The site on this Gp49 family protein asks a binder to cover exposed hydrophobic side chains on a set of strands while also meeting a threonine-rich loop and a helix that mixes charged and nonpolar groups. The starting design is a helical minibinder of 91 residues. All structures and binding outcomes here are computed, with no affinity measurement behind them.

Target sequence: MTKQLDVEMERDIEALHLTAPRITPEQIDGLMAGVTYHTQVIPGTTTTVATAIAANGFTLAIGMTACADPANFNAEFDAKYAIRDAESKARGELWKLEGWRLKQQLHDAKNAVVLTDADALADLNGTPRPDNPSVAS

Starting binder sequence: SLMSLEEIRAELDRLMEEYKEYGVFYSLLSDLKQVVEQVMEETGGLDEEAAKFLQNMLEQIKAQIEEELAFAAEQGGEAAAIYLNPAAAAQ

Co-folded model of the target and the binder:
């Protein structure tokens, strides 16, 4: 029963041409693999910045770390943590950017779906267009 | 001309208001503002070399924003404009 419902749902998605990929952690990991980081200690400070730049040249985020006690400053250690901060922010930006792009693609495809099998069958039978909450979401 | 750290923060506040509808630009400006505020706390707001560095970062971000908006305009698609300026698409 449950496996047959899963197969039926996947077939319905394909029939409605809703095969757009979901945003997955693996897709985000793939984009993050192309990100480069440029670190610099800001002159006169113990504040280190890291700039996260996507493979396409887009600056995604600026991370930073600062020493609570300047005596604990370590350039390599602080660069590592500035990069971690930049990476976290850049990953968040990619989730937003890719999520927005996917939603727009599904919205555009939804206009075509409104004219598909369910609506065509209703029109042939002379009934009003059926309520389609799955398209409306 | 050289900006003080306080002037850089004020310009970032102005840009964040201007680009509040462009989420990725807003976030990038906010990231730089956090750095400026940390440096102001660390230096008492009086370090000219830190200000020069941060002003250069500010100018690079402003140039990137202009470049991305020009690129989106050259692509011509309303979908691309919506991506960068959702407020205009909502009209």
């Amino acid at each position: 029963m449950t496996k047959q419902l899963d197969v039926e749902m996947e077939r319905d998605i394909e029939a409605l041409h809703l095969t757009a990929p979901r945003i997955t952690p693996e897709q985000i990991d793939g984009l993050m693999a192309g990100v480069t980081y440029h670190t610099q200690v800001i002159p006169g400070t113990t504040t280190t910045v890291a700039t996260a730049i996507a493979a396409n040249g887009f600056t995604l985020a600026i991370g930073m770390t600062a020493c609570a006690d300047p005596a604990n400053f370590n350039a390599e250690f602080d660069a590592k943590y500035a990069i971690r901060d930049a990476e976290s922010k850049a990953r968040g930006e990619l989730w937003k950017l890719e999520g927005w792009r996917l939603k727009q693609q599904l919205h555009d495809a939804k206009n075509a779906v409104v004219l598909t099998d369910a609506d065509a069958l209703a029109d042939l039978n002379g009934t009003p267009r059926p309520d389609n909450p799955s398209v409306a979401s | 001309s050289l900006m003080s750290l306080e002037e850089i923060r004020a310009e970032l506040d102005r840009l964040m208001e201007e680009y509040k509808e462009y989420g990725v630009f807003y976030s990038l400006l906010s990231d730089l503002k956090q750095v400026v505020e940390q440096v102001m706390e660390e230096t008492g707001g009086l370090d000219e070399e830190a200000a020069k560095f941060l002003q250069n970062m500010l100018e690079q971000i402003k140039a990137q924003i202009e470049e991305e908006l020009a690129f989106a305009a050259e692509q011509g698609g309303e979908a691309a404009a919506i991506y960068l300026n959702p407020a205009a698409a909502a009209q």

The binder's second helix lies across the target strands, and its third and fourth helices add contacts nearby. Each design makes one binder mutation in the reference, meaning the best design so far, which at first is the starting sequence.

The first mutation, p.Val35Met, replaces a second-helix valine that rests against target Val49 and Met64. The result is a large predicted loss. Methionine keeps both partners and reaches target Ile62, but binder Val39 and Tyr83 each lose a contact. The longer chain may prop the helix away from the strands.

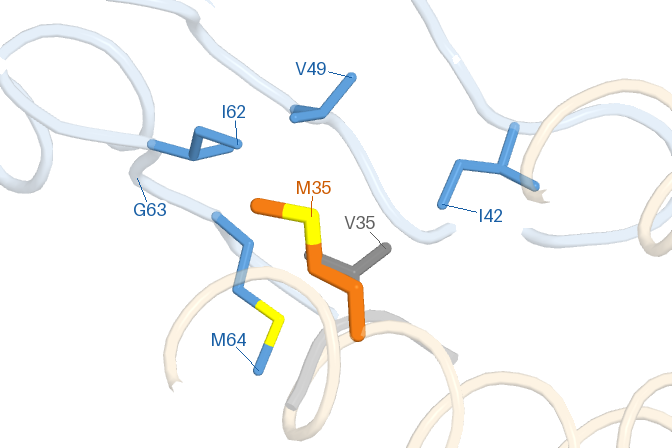
The p.Val35Met site, with the old side chain gray, the new one orange, and target residues including Val49, Ile62 and Met64 blue. In every panel, a dashed line is a polar contact in that particular model; the text goes by what most predictions agree on, which may be fewer bonds.

One turn along, p.Gln38Leu changes a glutamine lying against target Thr47, Met64 and Ala66. Predicted affinity decreases. Leucine retains Met64 and Ala66 but misses Thr47, suggesting that glutamine's reach and polar tip better suit this partly polar patch.

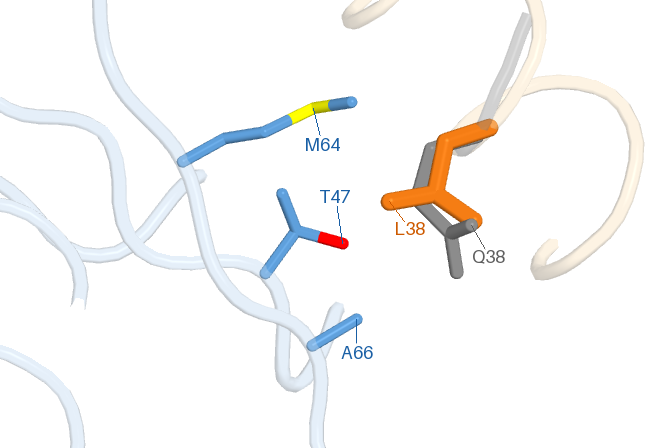
Mutation p.Gln38Leu beside target Thr47, Met64 and Ala66.

With p.Val35Thr, the valine touching target Val49 and Met64 exchanges a methyl for a hydroxyl. This design is a poorer predicted binder. Threonine holds only Val49. Since its shape is close to valine's, the position probably needs nonpolar character as well as compactness.

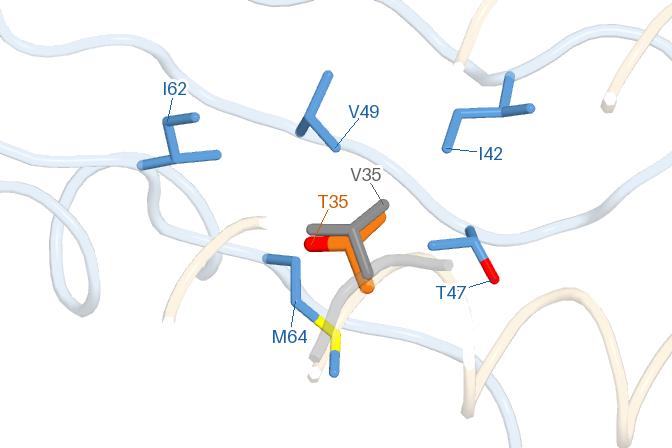
Mutation p.Val35Thr among target residues including Val49, Ile62 and Met64.

Earlier in the same helix, p.Leu28Phe alters the leucine seated on target Thr59, Ala61 and Ile62. It is predicted to be severely damaging. The complex cannot be modelled with confidence, so there are no new contacts to interpret. A rigid ring may simply not fit where leucine does.

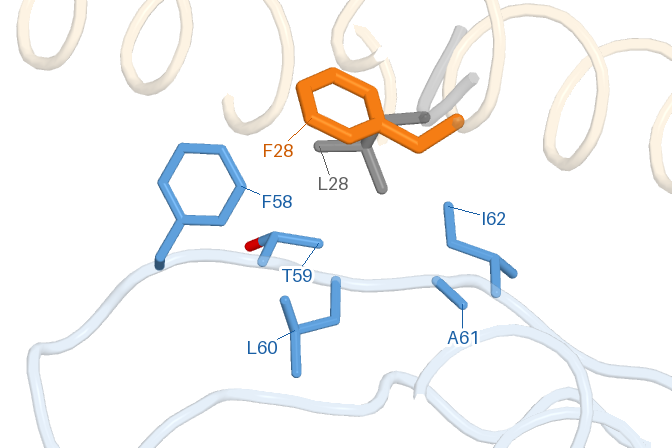
Mutation p.Leu28Phe along the target stretch from Phe58 to Ile62.

In the third helix, p.Leu54Met replaces a leucine that touches target Ile42. The mutation is predicted to be tolerated, without a gain, and is not kept. Methionine meets the same isoleucine, as seems reasonable for a flexible hydrophobic chain of similar volume.

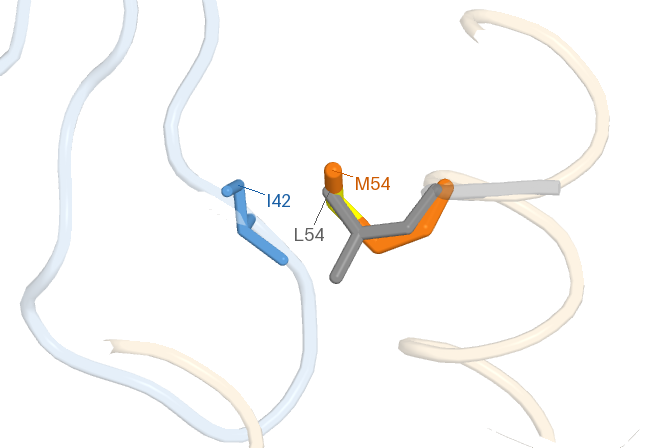
Mutation p.Leu54Met next to target Ile42.

The same leucine, with its contact to target Ile42, becomes aromatic in p.Leu54Tyr. Predicted affinity decreases sharply. Tyrosine touches target Ile42 and Val49, but binder Val39 loses target Ile42 and Thr45, and binder Phe53 loses target Pro43. The ring seems to make room at its neighbours' expense, despite some new contacts elsewhere.

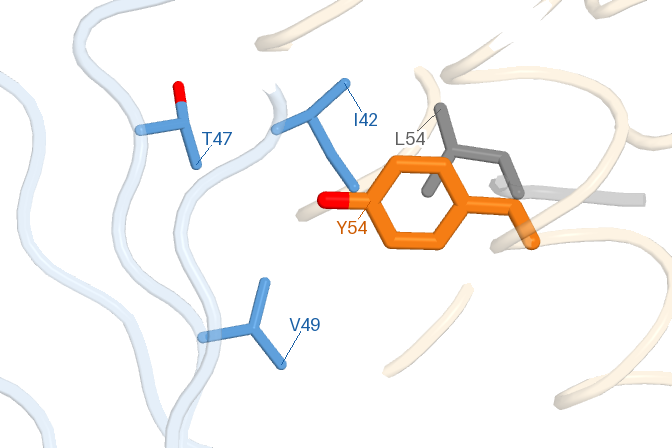
Mutation p.Leu54Tyr with target Ile42, Thr47 and Val49.

Next, p.Val39Trp changes a second-helix valine that sits against target Ile42, Thr45 and Thr47. The design is far inferior by the score. Tryptophan finds no stable contact with the target, probably because the indole is too large for the space beside this loop.

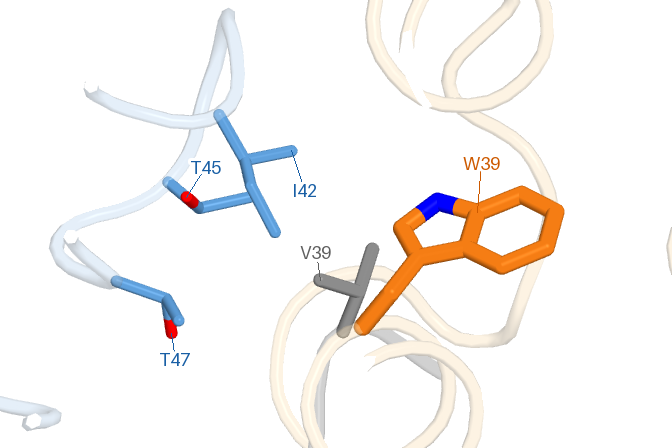
Mutation p.Val39Trp near target Ile42, Thr45 and Thr47.

The mutation p.Phe53Gln replaces a third-helix ring spanning target Gln40, Ile42, Pro43 and Val49. Predicted affinity is essentially unchanged, and the reference stays. Glutamine gives up Ile42 and Val49, remains against the other two, and forms a hydrogen bond to Gln40. That bond may offset the lost hydrophobic packing.

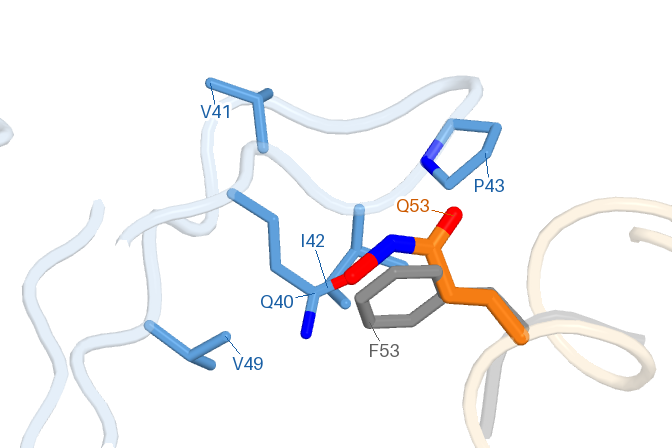
Mutation p.Phe53Gln facing target Gln40, Ile42, Pro43 and Val49.

In the fourth helix, p.Ile82Pro replaces an isoleucine that leans on target Trp100. It is predicted to be advantageous, and this design becomes the reference. Proline has no persistent target contact in this model, so the contacts do not explain the gain. An effect of its restricted backbone on local shape is one possibility.

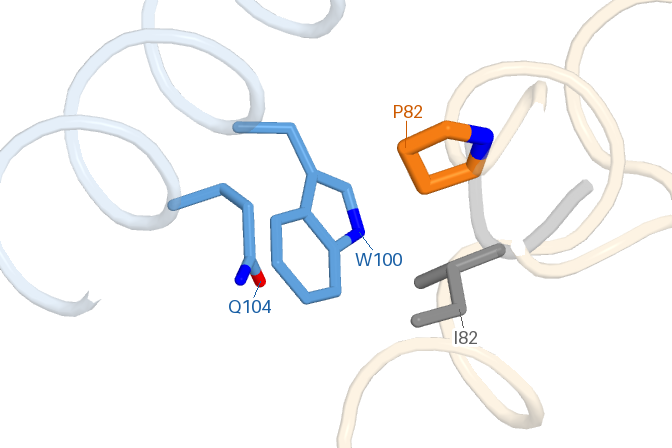
Mutation p.Ile82Pro with target Trp100 and Gln104.

With Pro82 carried forward, p.Pro86Tyr changes a binder loop proline that touches target Trp100. The outcome is a predicted loss. Yet tyrosine hydrogen-bonds to target Glu93 and lies against target Lys96, Leu97 and Trp100. Giving up proline's rigidity may cost more than these contacts return.

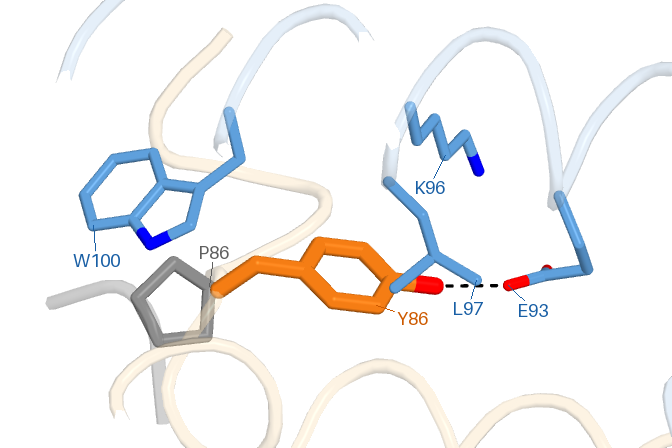
Mutation p.Pro86Tyr beside target Glu93, Lys96, Leu97 and Trp100.

Back in the second helix, p.Asp31Glu lengthens an aspartate that touches target Ile62, hydrogen-bonds to its backbone and forms a salt bridge with target Lys89. The design is level with the reference by the score and is not adopted. Glutamate keeps the backbone bond and touches Lys89 without the salt bridge, hinting that the backbone bond matters more.

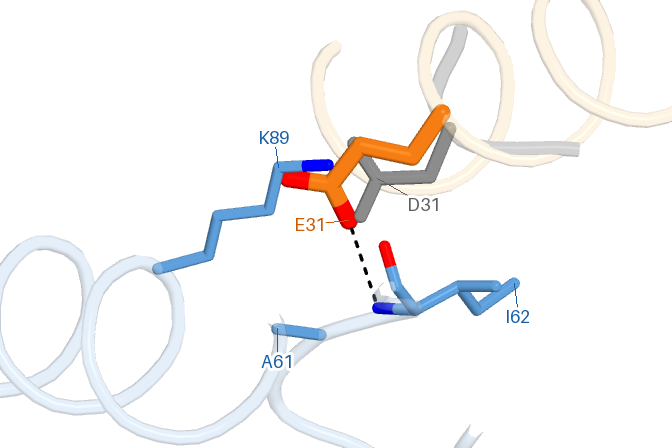
Mutation p.Asp31Glu with target Ala61, Ile62 and Lys89.

The mutation p.Gln38Leu is now made in the Pro82 background, where the glutamine still meets target Thr47, Met64 and Ala66. It is predicted to be damaging here too. Leucine keeps only Ala66, which strengthens the inference that a shorter, branched chain cannot span this patch.

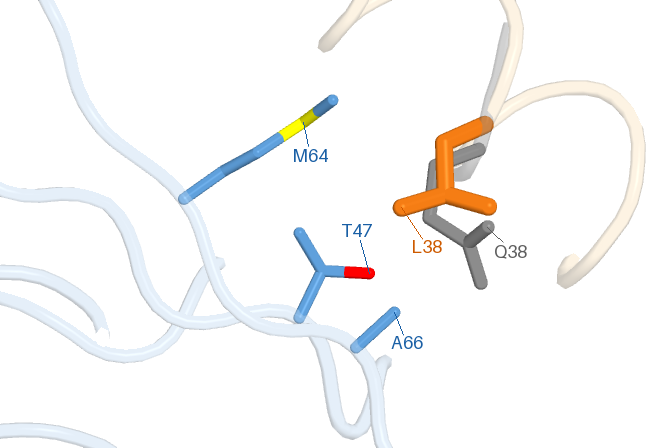
Mutation p.Gln38Leu shown against target Thr47, Met64 and Ala66.

Near the start of the second helix, p.Gly23Ser adds a side chain where glycine has no lasting target contact. This design is a better predicted binder and becomes the reference. Serine hydrogen-bonds to target Lys96, and binder Ser27 switches from target Glu93 to the same lysine. Binder Leu32 also gains target Ile62, while binder Pro86 leaves target Trp100. The paired hydroxyls plausibly anchor this end of the helix.

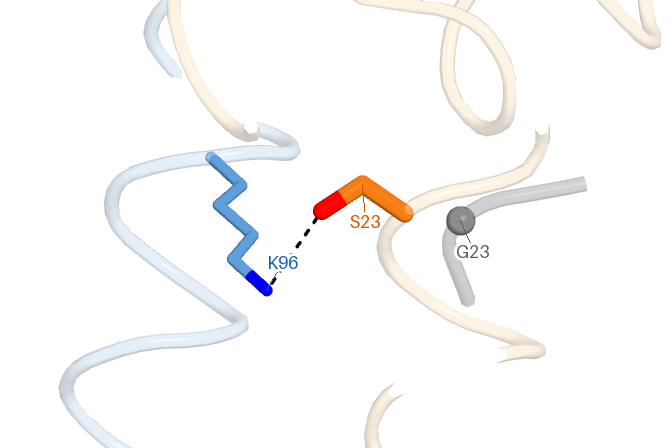
Mutation p.Gly23Ser next to target Lys96.

On the reference carrying Ser23 and Pro82, p.Val39Phe replaces a valine now touching target Ile42 and Thr45. A large predicted loss follows. Phenylalanine contacts target Ile42 and Thr47 but not Thr45, and binder Phe53 comes off target Pro43. As with tryptophan, the likely trouble is too much bulk beside the loop.

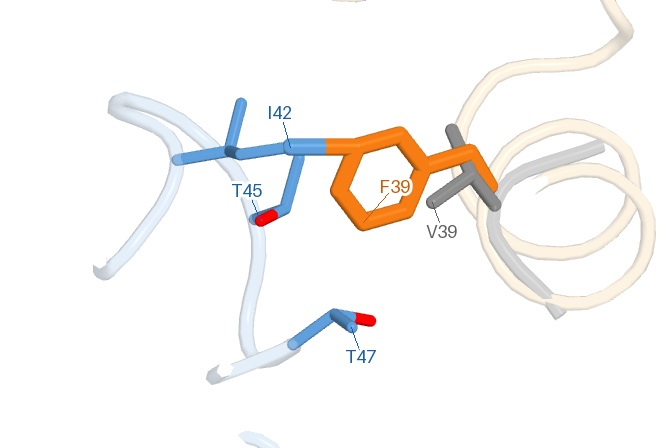
Mutation p.Val39Phe near target Ile42, Thr45 and Thr47.

The mutation p.Pro82Lys exchanges the fourth-helix proline, which in the current reference does rest on target Trp100. Predicted affinity decreases. Lysine settles on no target residue, so the loss could reflect the missing ring contact, a freer backbone, or both.

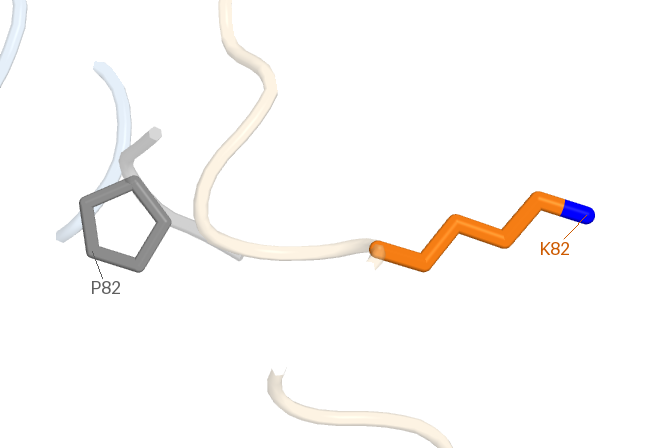
Mutation p.Pro82Lys, with the old binder laid onto the new pose and no target residue near enough to draw.

In the adjoining binder loop, p.Asn85Ala trims an asparagine that also touches target Trp100. The change is predicted to be neutral and is not carried forward. Alanine maintains the contact, so the amide appears dispensable.

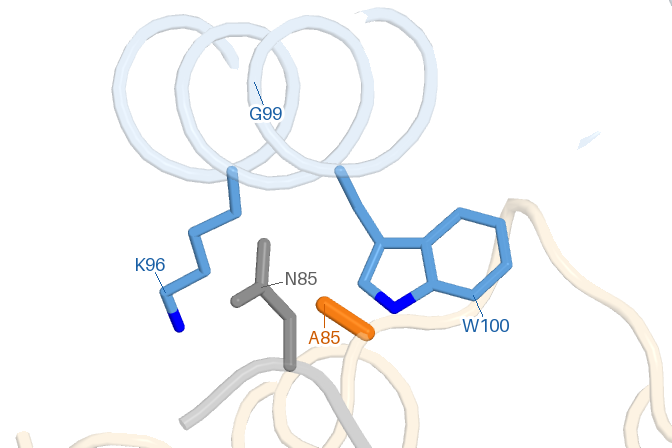
Mutation p.Asn85Ala with target Lys96, Gly99 and Trp100.

In the third helix, p.Glu68Arg reverses the charge of a glutamate lying against target Phe58. It is predicted to be tolerated, leaving the reference as it is. Arginine rests on the same ring, suggesting a contact made through the methylene groups that both residues have, with little regard to charge.

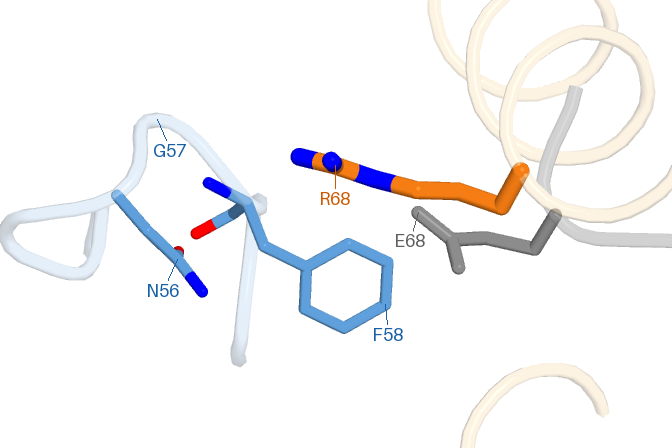
Mutation p.Glu68Arg beside target Asn56, Gly57 and Phe58.

The best design overall is p.Gly23Ser/p.Ile82Pro. It is a far better predicted binder than the starting design, and its interface is modelled with confidence.

Final binder sequence: SLMSLEEIRAELDRLMEEYKEYSVFYSLLSDLKQVVEQVMEETGGLDEEAAKFLQNMLEQIKAQIEEELAFAAEQGGEAAAPYLNPAAAAQ

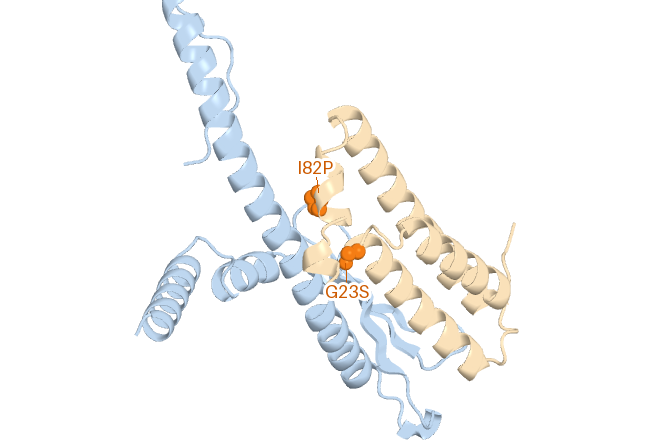
The final complex, with the target pale blue, the binder pale orange and the side chains that differ from the start as orange spheres.

For this target, the predictions favor a second helix with closely fitted aliphatic side chains: binder Leu28 on target Thr59, Ala61 and Ile62, binder Val35 on target Val49 and Met64, and binder Val39 on target Ile42 and Thr45. Polar groups complete that face. Binder Ser23 and Ser27 hydrogen-bond to target Lys96, either acidic residue at binder position 31 reaches the backbone of target Ile62, and binder Gln38 spans target Thr47, Met64 and Ala66. Binder Glu42 hydrogen-bonds to target Thr46 and Thr47, although no mutation tests its importance.

Away from that helix, the predictions favor proline at binder position 82, near target Trp100, and accept Gln53, Met54, Arg68 or Ala85 as single changes to the binder. They argue against aromatic bulk at binder positions 28, 39 and 54, a longer or more polar residue at 35, leucine at 38, lysine at 82 and tyrosine at 86. A larger side chain that touches more of the target is no assurance of higher predicted affinity, particularly when its neighbours lose their own contacts.